# Designing an antibody Fv against a response regulator receiver domain

The target was a response regulator receiver domain-containing protein from Burkholderiales.

Target sequence: MAGPVVAIVDDDASLREAIGSLLASFDIGSQKFCDAHALLASPMLADFSCFLSDVVMPGFNGFALAERLRALGHVQPMIFMTAHQGAHYAARAQALGACCLLTKPFTTDALMACMAQALEAGGSPQPTRP

Starting Fv, numbered sequentially along each chain: VH: EVQLVQSGAEVKKPGESLKISCKGSGYTSIDYYLHWVRQAPGQRLEWMGSIEEFNGETAYNQKFKDRFVFSLDTSVSTAYLQISSLKAEDTAVYYCARGLSVAETYWGQGTTVTVSS VL: DIQMTQSPSSVSASVGDRVTITCSASQGIDKHLNWYQQKPGKAPKLLIYHISDLASGVPSRFSGSGSGTDFTLTISSLQPEDFATYYCQYLSAYGQTFGGGTKLEIK

A model of the two together, with the target as the first chain:
Amino acid sequence: MAGPVVAIVDDDASLREAIGSLLASFDIGSQKFCDAHALLASPMLADFSCFLSDVVMPGFNGFALAERLRALGHVQPMIFMTAHQGAHYAARAQALGACCLLTKPFTTDALMACMAQALEAGGSPQPTRP
Amino acid sequence: EVQLVQSGAEVKKPGESLKISCKGSGYTSIDYYLHWVRQAPGQRLEWMGSIEEFNGETAYNQKFKDRFVFSLDTSVSTAYLQISSLKAEDTAVYYCARGLSVAETYWGQGTTVTVSS
Amino acid sequence: DIQMTQSPSSVSASVGDRVTITCSASQGIDKHLNWYQQKPGKAPKLLIYHISDLASGVPSRFSGSGSGTDFTLTISSLQPEDFATYYCQYLSAYGQTFGGGTKLEIK
């Protein structure tokens, strides 16, 4: 609650809820968004510690979201998720400075390792629970 | 200002090919999707498919996966729709559309294609 | 694949009338239901996205509602410039589906 808060952007409601519950078990808060438009409309953009976003979403992909957030002055760490396995996705995520690109389905361990890396890069205190 | 300018009207005979261009200006990002939408006379809008700008990968509506090819030349900000072995039923207006999101989608003016003997 | 069915296929109404157009999905869909207006010889114009959110510059007489499989576009007081064909659209991560359209004729 007093710790970091992650914005979760994915059009799959079940996945958003599962990730939110997992993060909560590590004392990491979250807010959930069904697409990039919903996130960009949030008055809390500056307060998120990290953005966790699907790449392929209706009408507005996660790479374009990252570009838009940066253009608006939001430089918090970005983690991407994708079902698509391709060198092009990894190369683009790296070019945009993402902390990780998680290929769906991903394990709890992969997500949490990536989250720890992202929260450390953003200067947020790491969770006290390993 | 974001603009999409399509190539001019085409009159063709069955069996011929054509290539419609859609030139964009007013943007620098490569992270958008470029869509093609067809509208035959008096008919509904039909989504034909899309192409991802950053990698050139295409997704086609099942109805349009034969004879229709999307491509990009990012060096000149131009998308192409190529139609081969034209048929009379290919007579339609063809639109390109590009956007960051549905709310920020920009449409080309449309290209009228007439296929008649 | 999700099918989108619009009704009515056409409607005649007078300036000042309230008009309601419906769109039904073949199965439940999420918030990615949009409405477009198309005038003869012009590219489509987005009116509403996320079921009920007005696009930039769209007059407040336009509104959208619905959930699950049933959605409506309402024009509260018809104006002469509202003569057009209206399309619903379902948008997914990998594709889109347009409804069959509703032609609005102002009498």
């Amino acid at each position: 609650m007093a710790g970091p808060v992650v914005a979760i952007v994915d059009d799959d409601a079940s996945l958003r809820e599962a990730i939110g519950s997992l993060l909560a078990s590590f004392d990491i808060g979250s807010q959930k968004f069904c697409d990039a438009h919903a996130l960009l409309a949030s008055p809390m953009l500056a307060d998120f510690s990290c953005f966790l976003s699907d790449v392929v979403m209706p009408g507005f992909n996660g790479f374009a979201l990252a570009e838009r957030l940066r253009a608006l002055g939001h430089v918090q760490p970005m983690i991407f998720m994708t079902a698509h396995q391709g060198a092009h996705y990894a190369a683009r995520a790296q070019a945009l400075g993402a902390c990780c690109l998680l290929t769906k389905p991903f394990t709890t361990d992969a997500l949490m390792a990536c989250m720890a890396q992202a929260l450390e890069a953003g200067g947020s205190p790491q969770p006290t629970r390993p | 200002e974001v603009q999409l300018v399509q190539s001019g009207a085409e009159v063709k005979k069955p069996g011929e090919s054509l290539k419609i261009s859609c030139k964009g200006s007013g943007y620098t990002s490569i992270d958008y999707y470029l869509h093609w939408v067809r509208q035959a006379p008096g008919q509904r809008l039909e989504w034909m498919g899309s192409i991802e700008e950053f990698n050139g990968e295409t997704a086609y509506n099942q109805k349009f996966k034969d004879r229709f090819v999307f491509s990009l030349d990012t060096s000149v900000s131009t998308a192409y729709l190529q139609i081969s072995s034209l048929k009379a039923e290919d007579t339609a207006v063809y639109y390109c559309a590009r956007g960051l999101s549905v709310a920020e989608t920009y449409w080309g003016q449309g290209t009228t294609v007439t296929v008649s003997s | 694949d999700i099918q989108m069915t619009q009704s009515p296929s056409s409607v005649s109404a007078s300036v000042g009338d309230r008009v309601t157009i419906t769109c039904s999905a073949s199965q439940g869909i999420d918030k990615h239901l949009n409405w477009y207006q198309q005038k003869p010889g012009k590219a489509p114009k987005l009116l509403i996205y996320h079921i009920s959110d007005l696009a930039s510059g769209v007059p407040s007489r336009f509104s959208g509602s619905g959930s699950g499989t049933d959605f409506t576009l309402t024009i509260s007081s018809l104006q002469p410039e509202d003569f057009a064909t209206y399309y619903c659209q379902y948008l997914s991560a990998y594709g889109q589906t347009f409804g069959g359209g509703t032609k609005l004729e102002i009498k």

All structures and binding outcomes here are predictions, with no experimental measurements behind them.

## CDR-H2 and the surrounding loops

The H:E52D variant's affinity was estimated to be far lower than that of the starting Fv, the initial working design. H:Glu52 had hydrogen-bonded to Tyr89 (H: and L: mark the binder's heavy and light chains; target residues have no prefix). Aspartate is one methylene shorter and may have fallen short in this background, but the variant could not be placed reliably on the target.

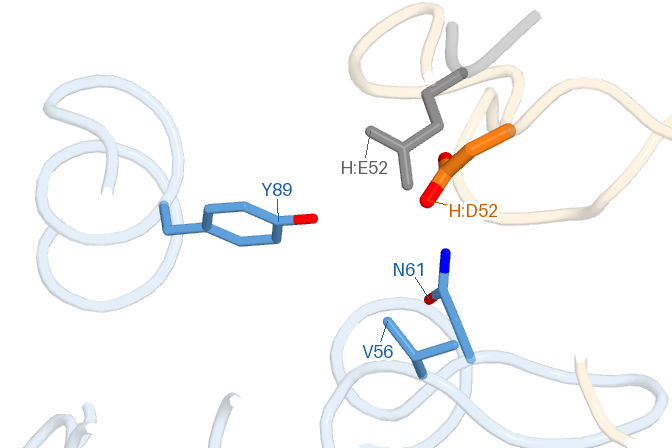
H:E52D is shown with the old side chain gray, the new one orange, and target residues Val56, Asn61 and Tyr89 blue. The close-ups each come from a single predicted structure, whose polar contacts are dashed; a bond that most other predictions lack is treated as absent in the text.

Versus the working design, a variant combining H:D31I, L:L91F and L:A93E was predicted to bind far worse. H:Asp31 had formed a salt bridge with Arg92, which isoleucine cannot do, while L:Leu91 had rested against Pro58 and L:Ala93 against Val56 and Met57. No dependable structure emerged, and any of the changes could have been responsible.

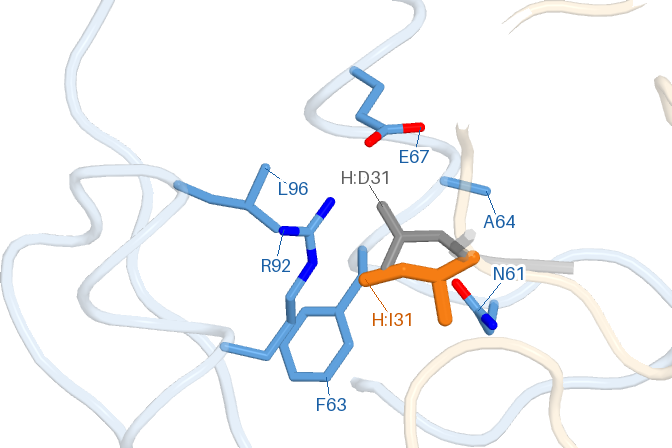
H:D31I is overlaid on the earlier pose near Asn61, Glu67 and Arg92.

Carrying L:A93Y alone, the modelled complex appeared far less stable than the working design's. The alanine's methyl group had fitted against Val56 and Met57. A tyrosine ring was probably too bulky there, although the variant's binding geometry remained uncertain.

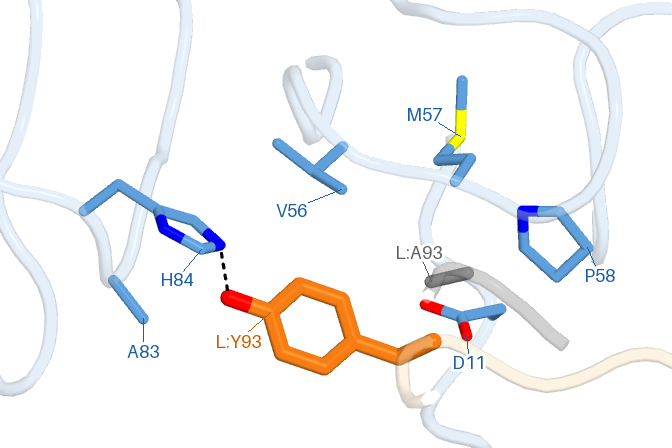
L:A93Y is shown beside Val56, Met57 and Pro58.

With H:E57S, H:E104D, L:H32R and L:Y94F, the binder was expected to grip the target far worse. The original residues had supplied, respectively, a glancing contact with Tyr89, a salt bridge to Arg68, a hydrogen bond to Asp35 and packing against Val56. Without a reliable model, their fates could not be traced.

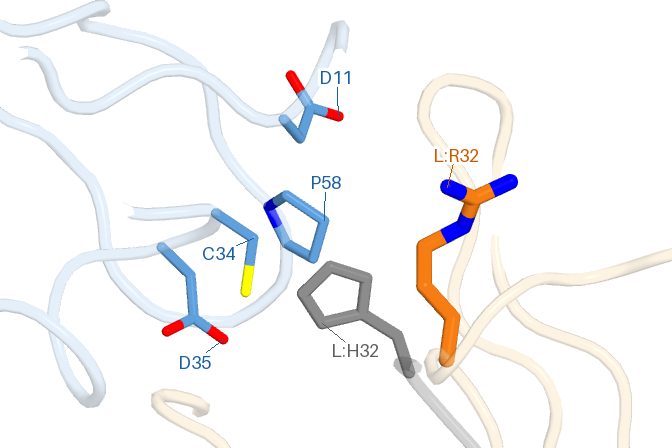
L:H32R is overlaid on the earlier pose near Cys34, Asp35 and Pro58.

## CDR-H3 and the loop around Gly59

As for H:N55S, H:G99T, H:L100F and L:Q96M, this variant was predicted to bind much more tightly, and it became the working design. Where glycine had only grazed Gly59, H:Thr99 packed against it and hydrogen-bonded to its backbone. H:Phe100 gave up leucine's packing against Phe60, Ala64 and Arg68, but its backbone hydrogen-bonded to Arg68. That arginine also gained a bond from H:Tyr32 while losing its salt bridge to H:Glu104. H:Ser55 made only faint contact, and L:Met96 none that persisted. The new hydrogen bonds plausibly helped, though no change was tested alone.

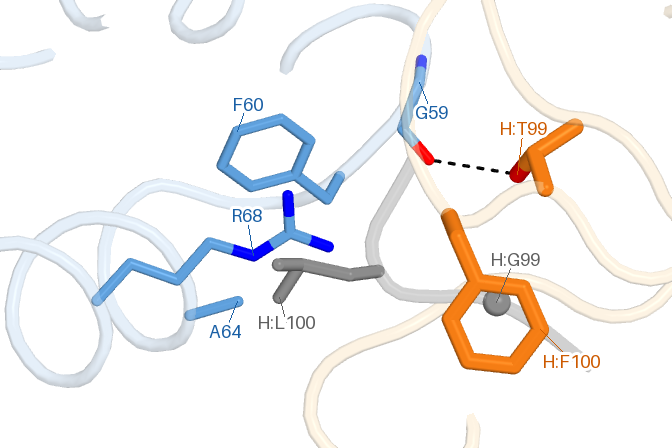
H:L100F and H:G99T are shown with Gly59, Phe60, Ala64 and Arg68.

The affinity of a variant with H:Y33L, L:H32F and L:L91M was estimated to be lower than the new working design's. H:Leu33 lost tyrosine's contacts with Phe60 and Asn61. L:Phe32 still lay against Asp11 and Pro58 but lacked a donor for Asp35. These losses apparently outweighed gains such as L:Met91 reaching Gly59.

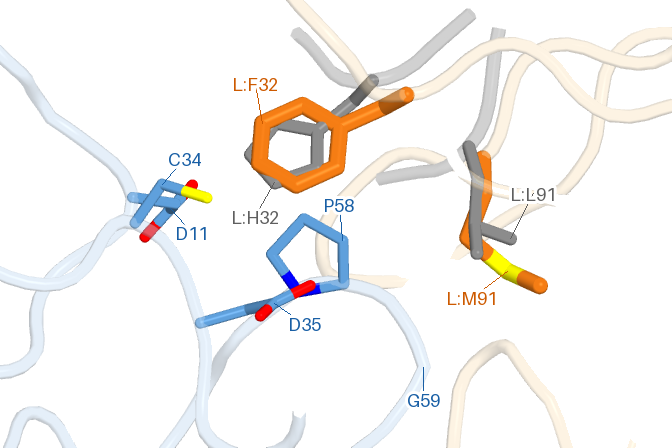
L:H32F and L:L91M are shown with Asp11, Asp35, Pro58 and Gly59.

## CDR-H1 and CDR-L1

Versus the working design, the combination of H:Y32Q, H:Y33R, H:E57R and L:A93V was computed to bind far worse. The two tyrosines had together covered Phe60, Asn61, Ala64 and Arg68. Losing their rings, adding positive charge or crowding Val56 might each have hurt, but the complex was too uncertain to say.

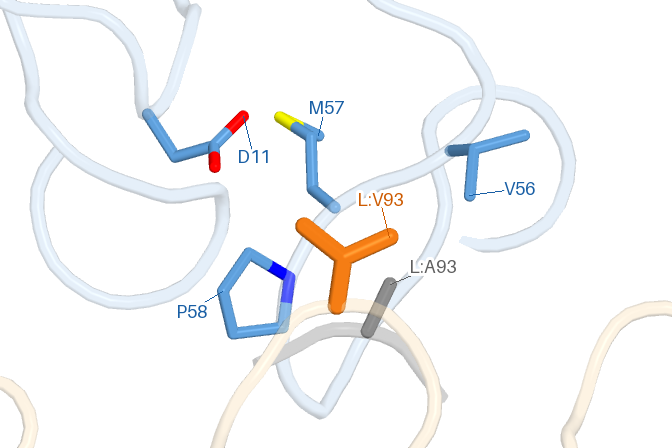
L:A93V is shown beside Val56, Met57 and Pro58.

Carrying L:D30A, the predicted complex appeared far less stable. L:Asp30 had formed a salt bridge with Arg16, whereas alanine made no lasting contact. Some heavy-chain contacts, including the H:Tyr32 bond to Arg68, also disappeared, suggesting that this charge pair helped position the whole Fv.

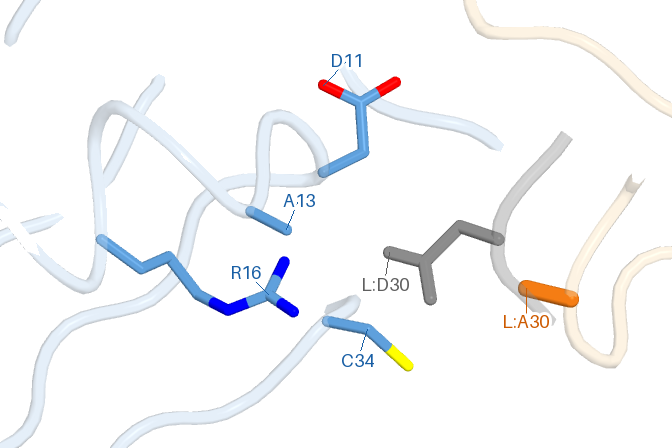
L:D30A is shown with Asp11, Ala13, Arg16 and Cys34.

With H:Y33V, H:S55D, H:E57L and L:H32Y, the binder was expected to hold the target far less well. The changes removed the H:Tyr33 ring from Phe60 and Asn61 and put a larger ring where L:His32 had bonded to Asp35. No trustworthy arrangement was found to show which change mattered.

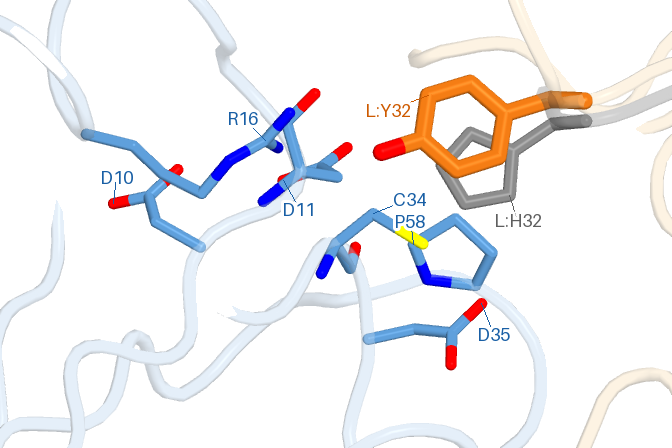
L:H32Y is overlaid on the earlier pose near Asp11, Asp35 and Pro58.

For H:S29H, H:Y32G, H:Y33F and L:D30Y, the prediction was much looser binding. The variant, which could not be positioned with confidence, replaced side chains that had bonded to Glu67, Arg68 and Arg16. Given the L:D30A result, losing the Arg16 salt bridge was a likely contributor.

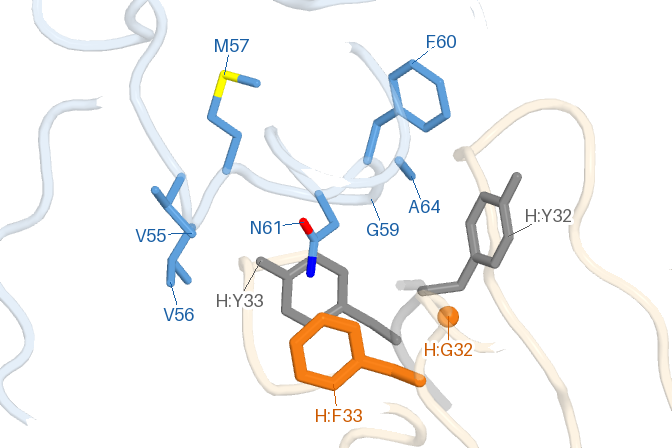
H:Y33F and H:Y32G are shown with Gly59, Phe60, Asn61 and Ala64.

## CDR-L3 and the surface around Val56

The L:Y94V variant's affinity was estimated to be lower than the working design's. Tyrosine had lain against Val56, which the smaller valine only brushed, and H:Tyr33 lost its contact with Phe60. The position seemed to need a side chain with more reach.

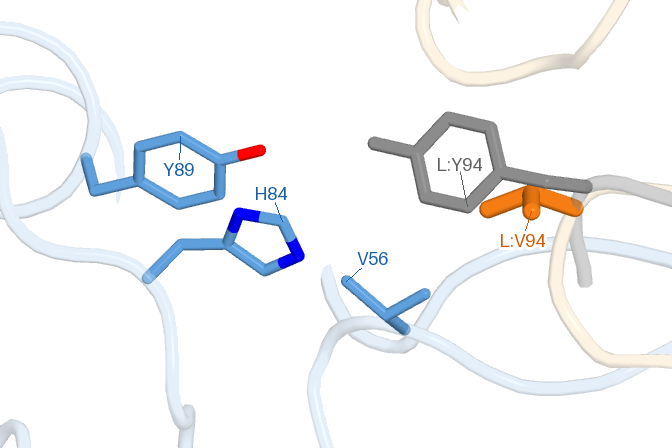
L:Y94V is shown with Val56, His84 and Tyr89.

Versus the working design, L:S92A was predicted to bind better, and it was carried forward. Serine and alanine both merely skimmed Pro58, so direct contact did not explain the gain. Removing the hydroxyl may have let the interface resettle: H:Asp31 gained a backbone-to-backbone hydrogen bond with Asn61, H:Tyr33 met Gly59 and H:Ser55 met Tyr89, although H:Ser29 lost its bond to Glu67.

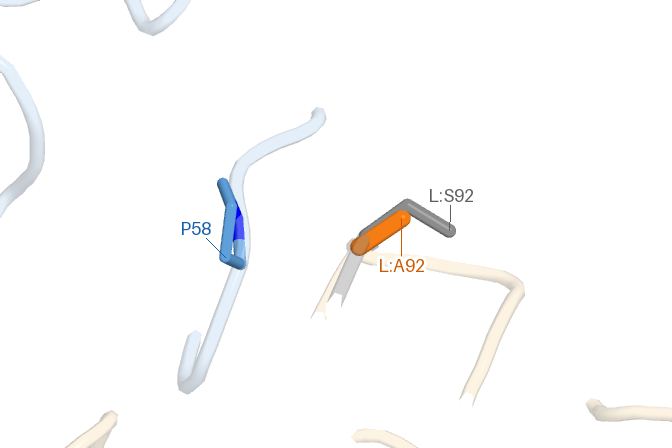
L:S92A is shown beside Pro58.

Carrying H:L34M, H:E52D and L:K31E, the modelled complex appeared more stable, and this variant became the working design. H:Met34 had no steady partner on the target, H:Asp52 lost the Tyr89 hydrogen bond, and L:Glu31 lay against Cys34 as lysine had. Elsewhere, L:His32 gained a bond to the Cys34 backbone and H:Tyr33 exchanged Asn61 for Val56. Because H:E52D alone had been damaging in the starting Fv, its effect probably depended on the surrounding sequence.

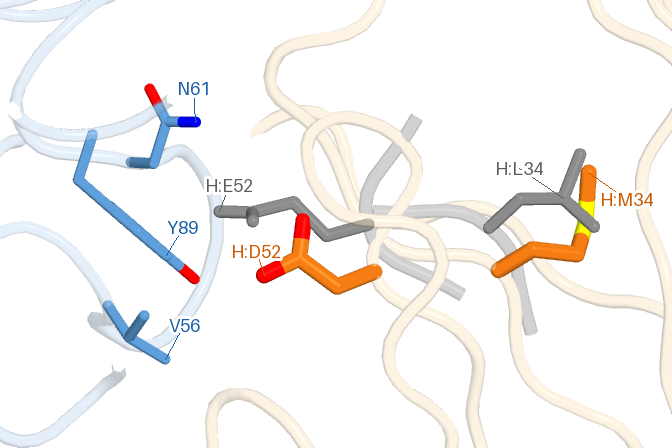
H:E52D and H:L34M are shown with Val56, Asn61 and Tyr89.

With L:L91D, the binder's computed grip on the target was far worse. Leucine had pressed against Pro58, but aspartate scarcely reached it. A short, charged side chain is costly to strip of water and was presumably a poor partner for the nonpolar proline ring.

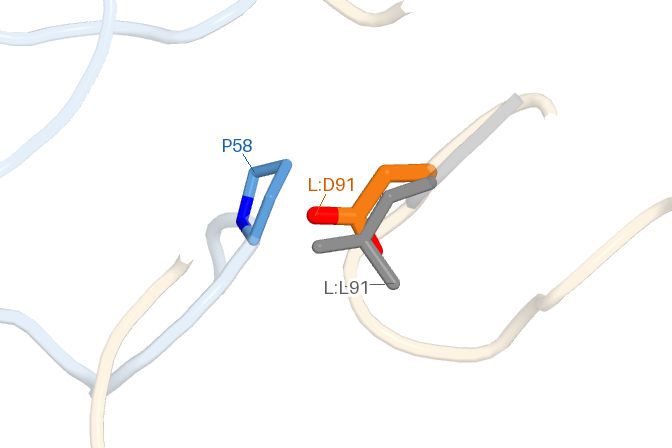
L:L91D is shown beside Pro58.

## Polar contacts flanking the central loop

Turning to H:D31L, L:E31M, L:H50Y and L:A93M, this variant was predicted to bind far more loosely. H:Asp31 had engaged Asn61 and Arg92, L:His50 had bonded to Asp35, and L:Ala93 had nestled against Val56 and Met57. Lost polar bonds and added bulk were both plausible causes, with no credible structure to separate them.

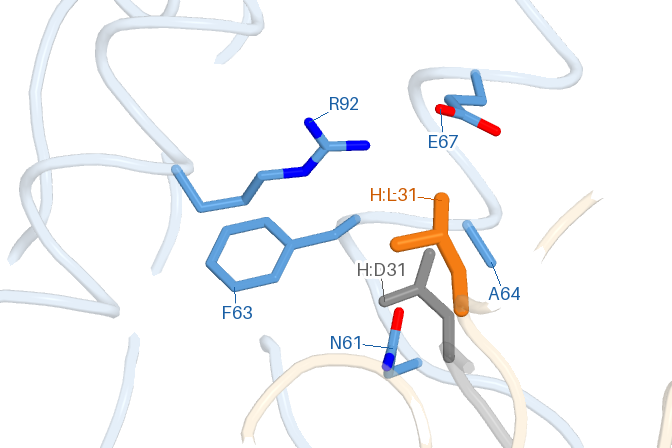
H:D31L is shown with Asn61, Ala64, Glu67 and Arg92.

The affinity of a variant with H:D52N, L:D30N, L:L91P and L:A92Y was estimated to be far lower. L:Asn30 traded the Arg16 salt bridge for a hydrogen bond to the Asp11 backbone, and L:Pro91 only grazed Pro58. New packing by L:Tyr92 along Val56, Met57 and Pro58 apparently did not compensate.

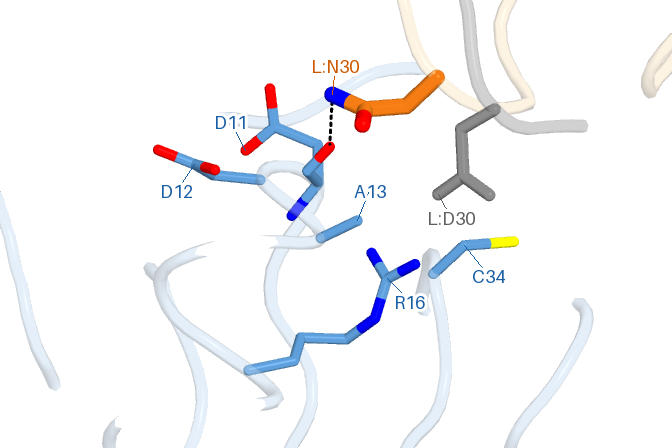
L:D30N is shown with Asp11, Ala13 and Arg16.

Versus the working design, H:F100Y was predicted to bind about equally well, and it was not adopted. The backbone hydrogen bond to Arg68 gave way to light contacts with Gly59, Phe60 and Arg68. The added hydroxyl seemed tolerated but offered no evident benefit.

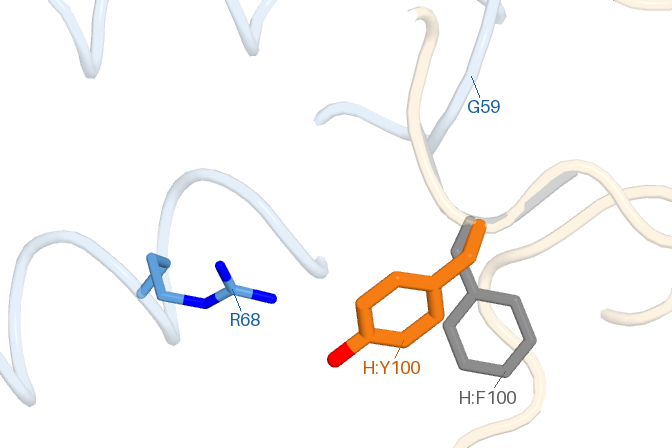
H:F100Y is shown with Gly59 and Arg68.

## What the target asks of a binder

The best design carried H:L34M, H:E52D, H:N55S, H:G99T, H:L100F, L:K31E, L:S92A and L:Q96M. It was predicted to bind far better than the starting Fv, through a confidently modelled interface.

Final sequence: VH: EVQLVQSGAEVKKPGESLKISCKGSGYTSIDYYMHWVRQAPGQRLEWMGSIDEFSGETAYNQKFKDRFVFSLDTSVSTAYLQISSLKAEDTAVYYCARTFSVAETYWGQGTTVTVSS VL: DIQMTQSPSSVSASVGDRVTITCSASQGIDEHLNWYQQKPGKAPKLLIYHISDLASGVPSRFSGSGSGTDFTLTISSLQPEDFATYYCQYLAAYGMTFGGGTKLEIK

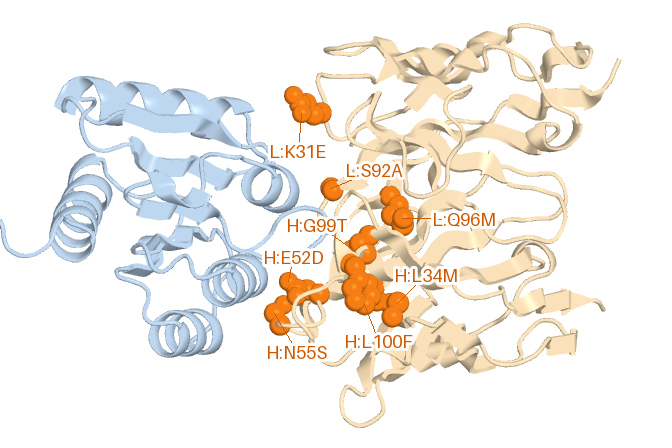
The final complex shows the target in pale blue, the binder in pale orange and the changed side chains as orange spheres.

The predictions favored a close, largely nonpolar fit around the target loop from Val56 to Phe60. This came from aromatic rings at H:Tyr32, H:Tyr33 and L:Tyr94, a hydrophobic L:Leu91, and small side chains at L:Ala92 and L:Ala93. H:Thr99 added a hydrogen bond to the loop's backbone, and H:Phe100 could be exchanged for tyrosine.

Around that center, they favored matched polar partners: L:Asp30 for Arg16, H:Asp31 for Arg92 and Asn61, and L:His32 and L:His50 for Asp35. Of these, only L:Asp30 was tested alone.

The clearest things to avoid were removing the L:Asp30 charge, placing an acid at L:Leu91, shrinking L:Tyr94 and putting a bulky ring at L:Ala93. Variants replacing H:Asp31, H:Tyr32, H:Tyr33 or L:His32 were also always predicted to bind worse, though each carried other changes too.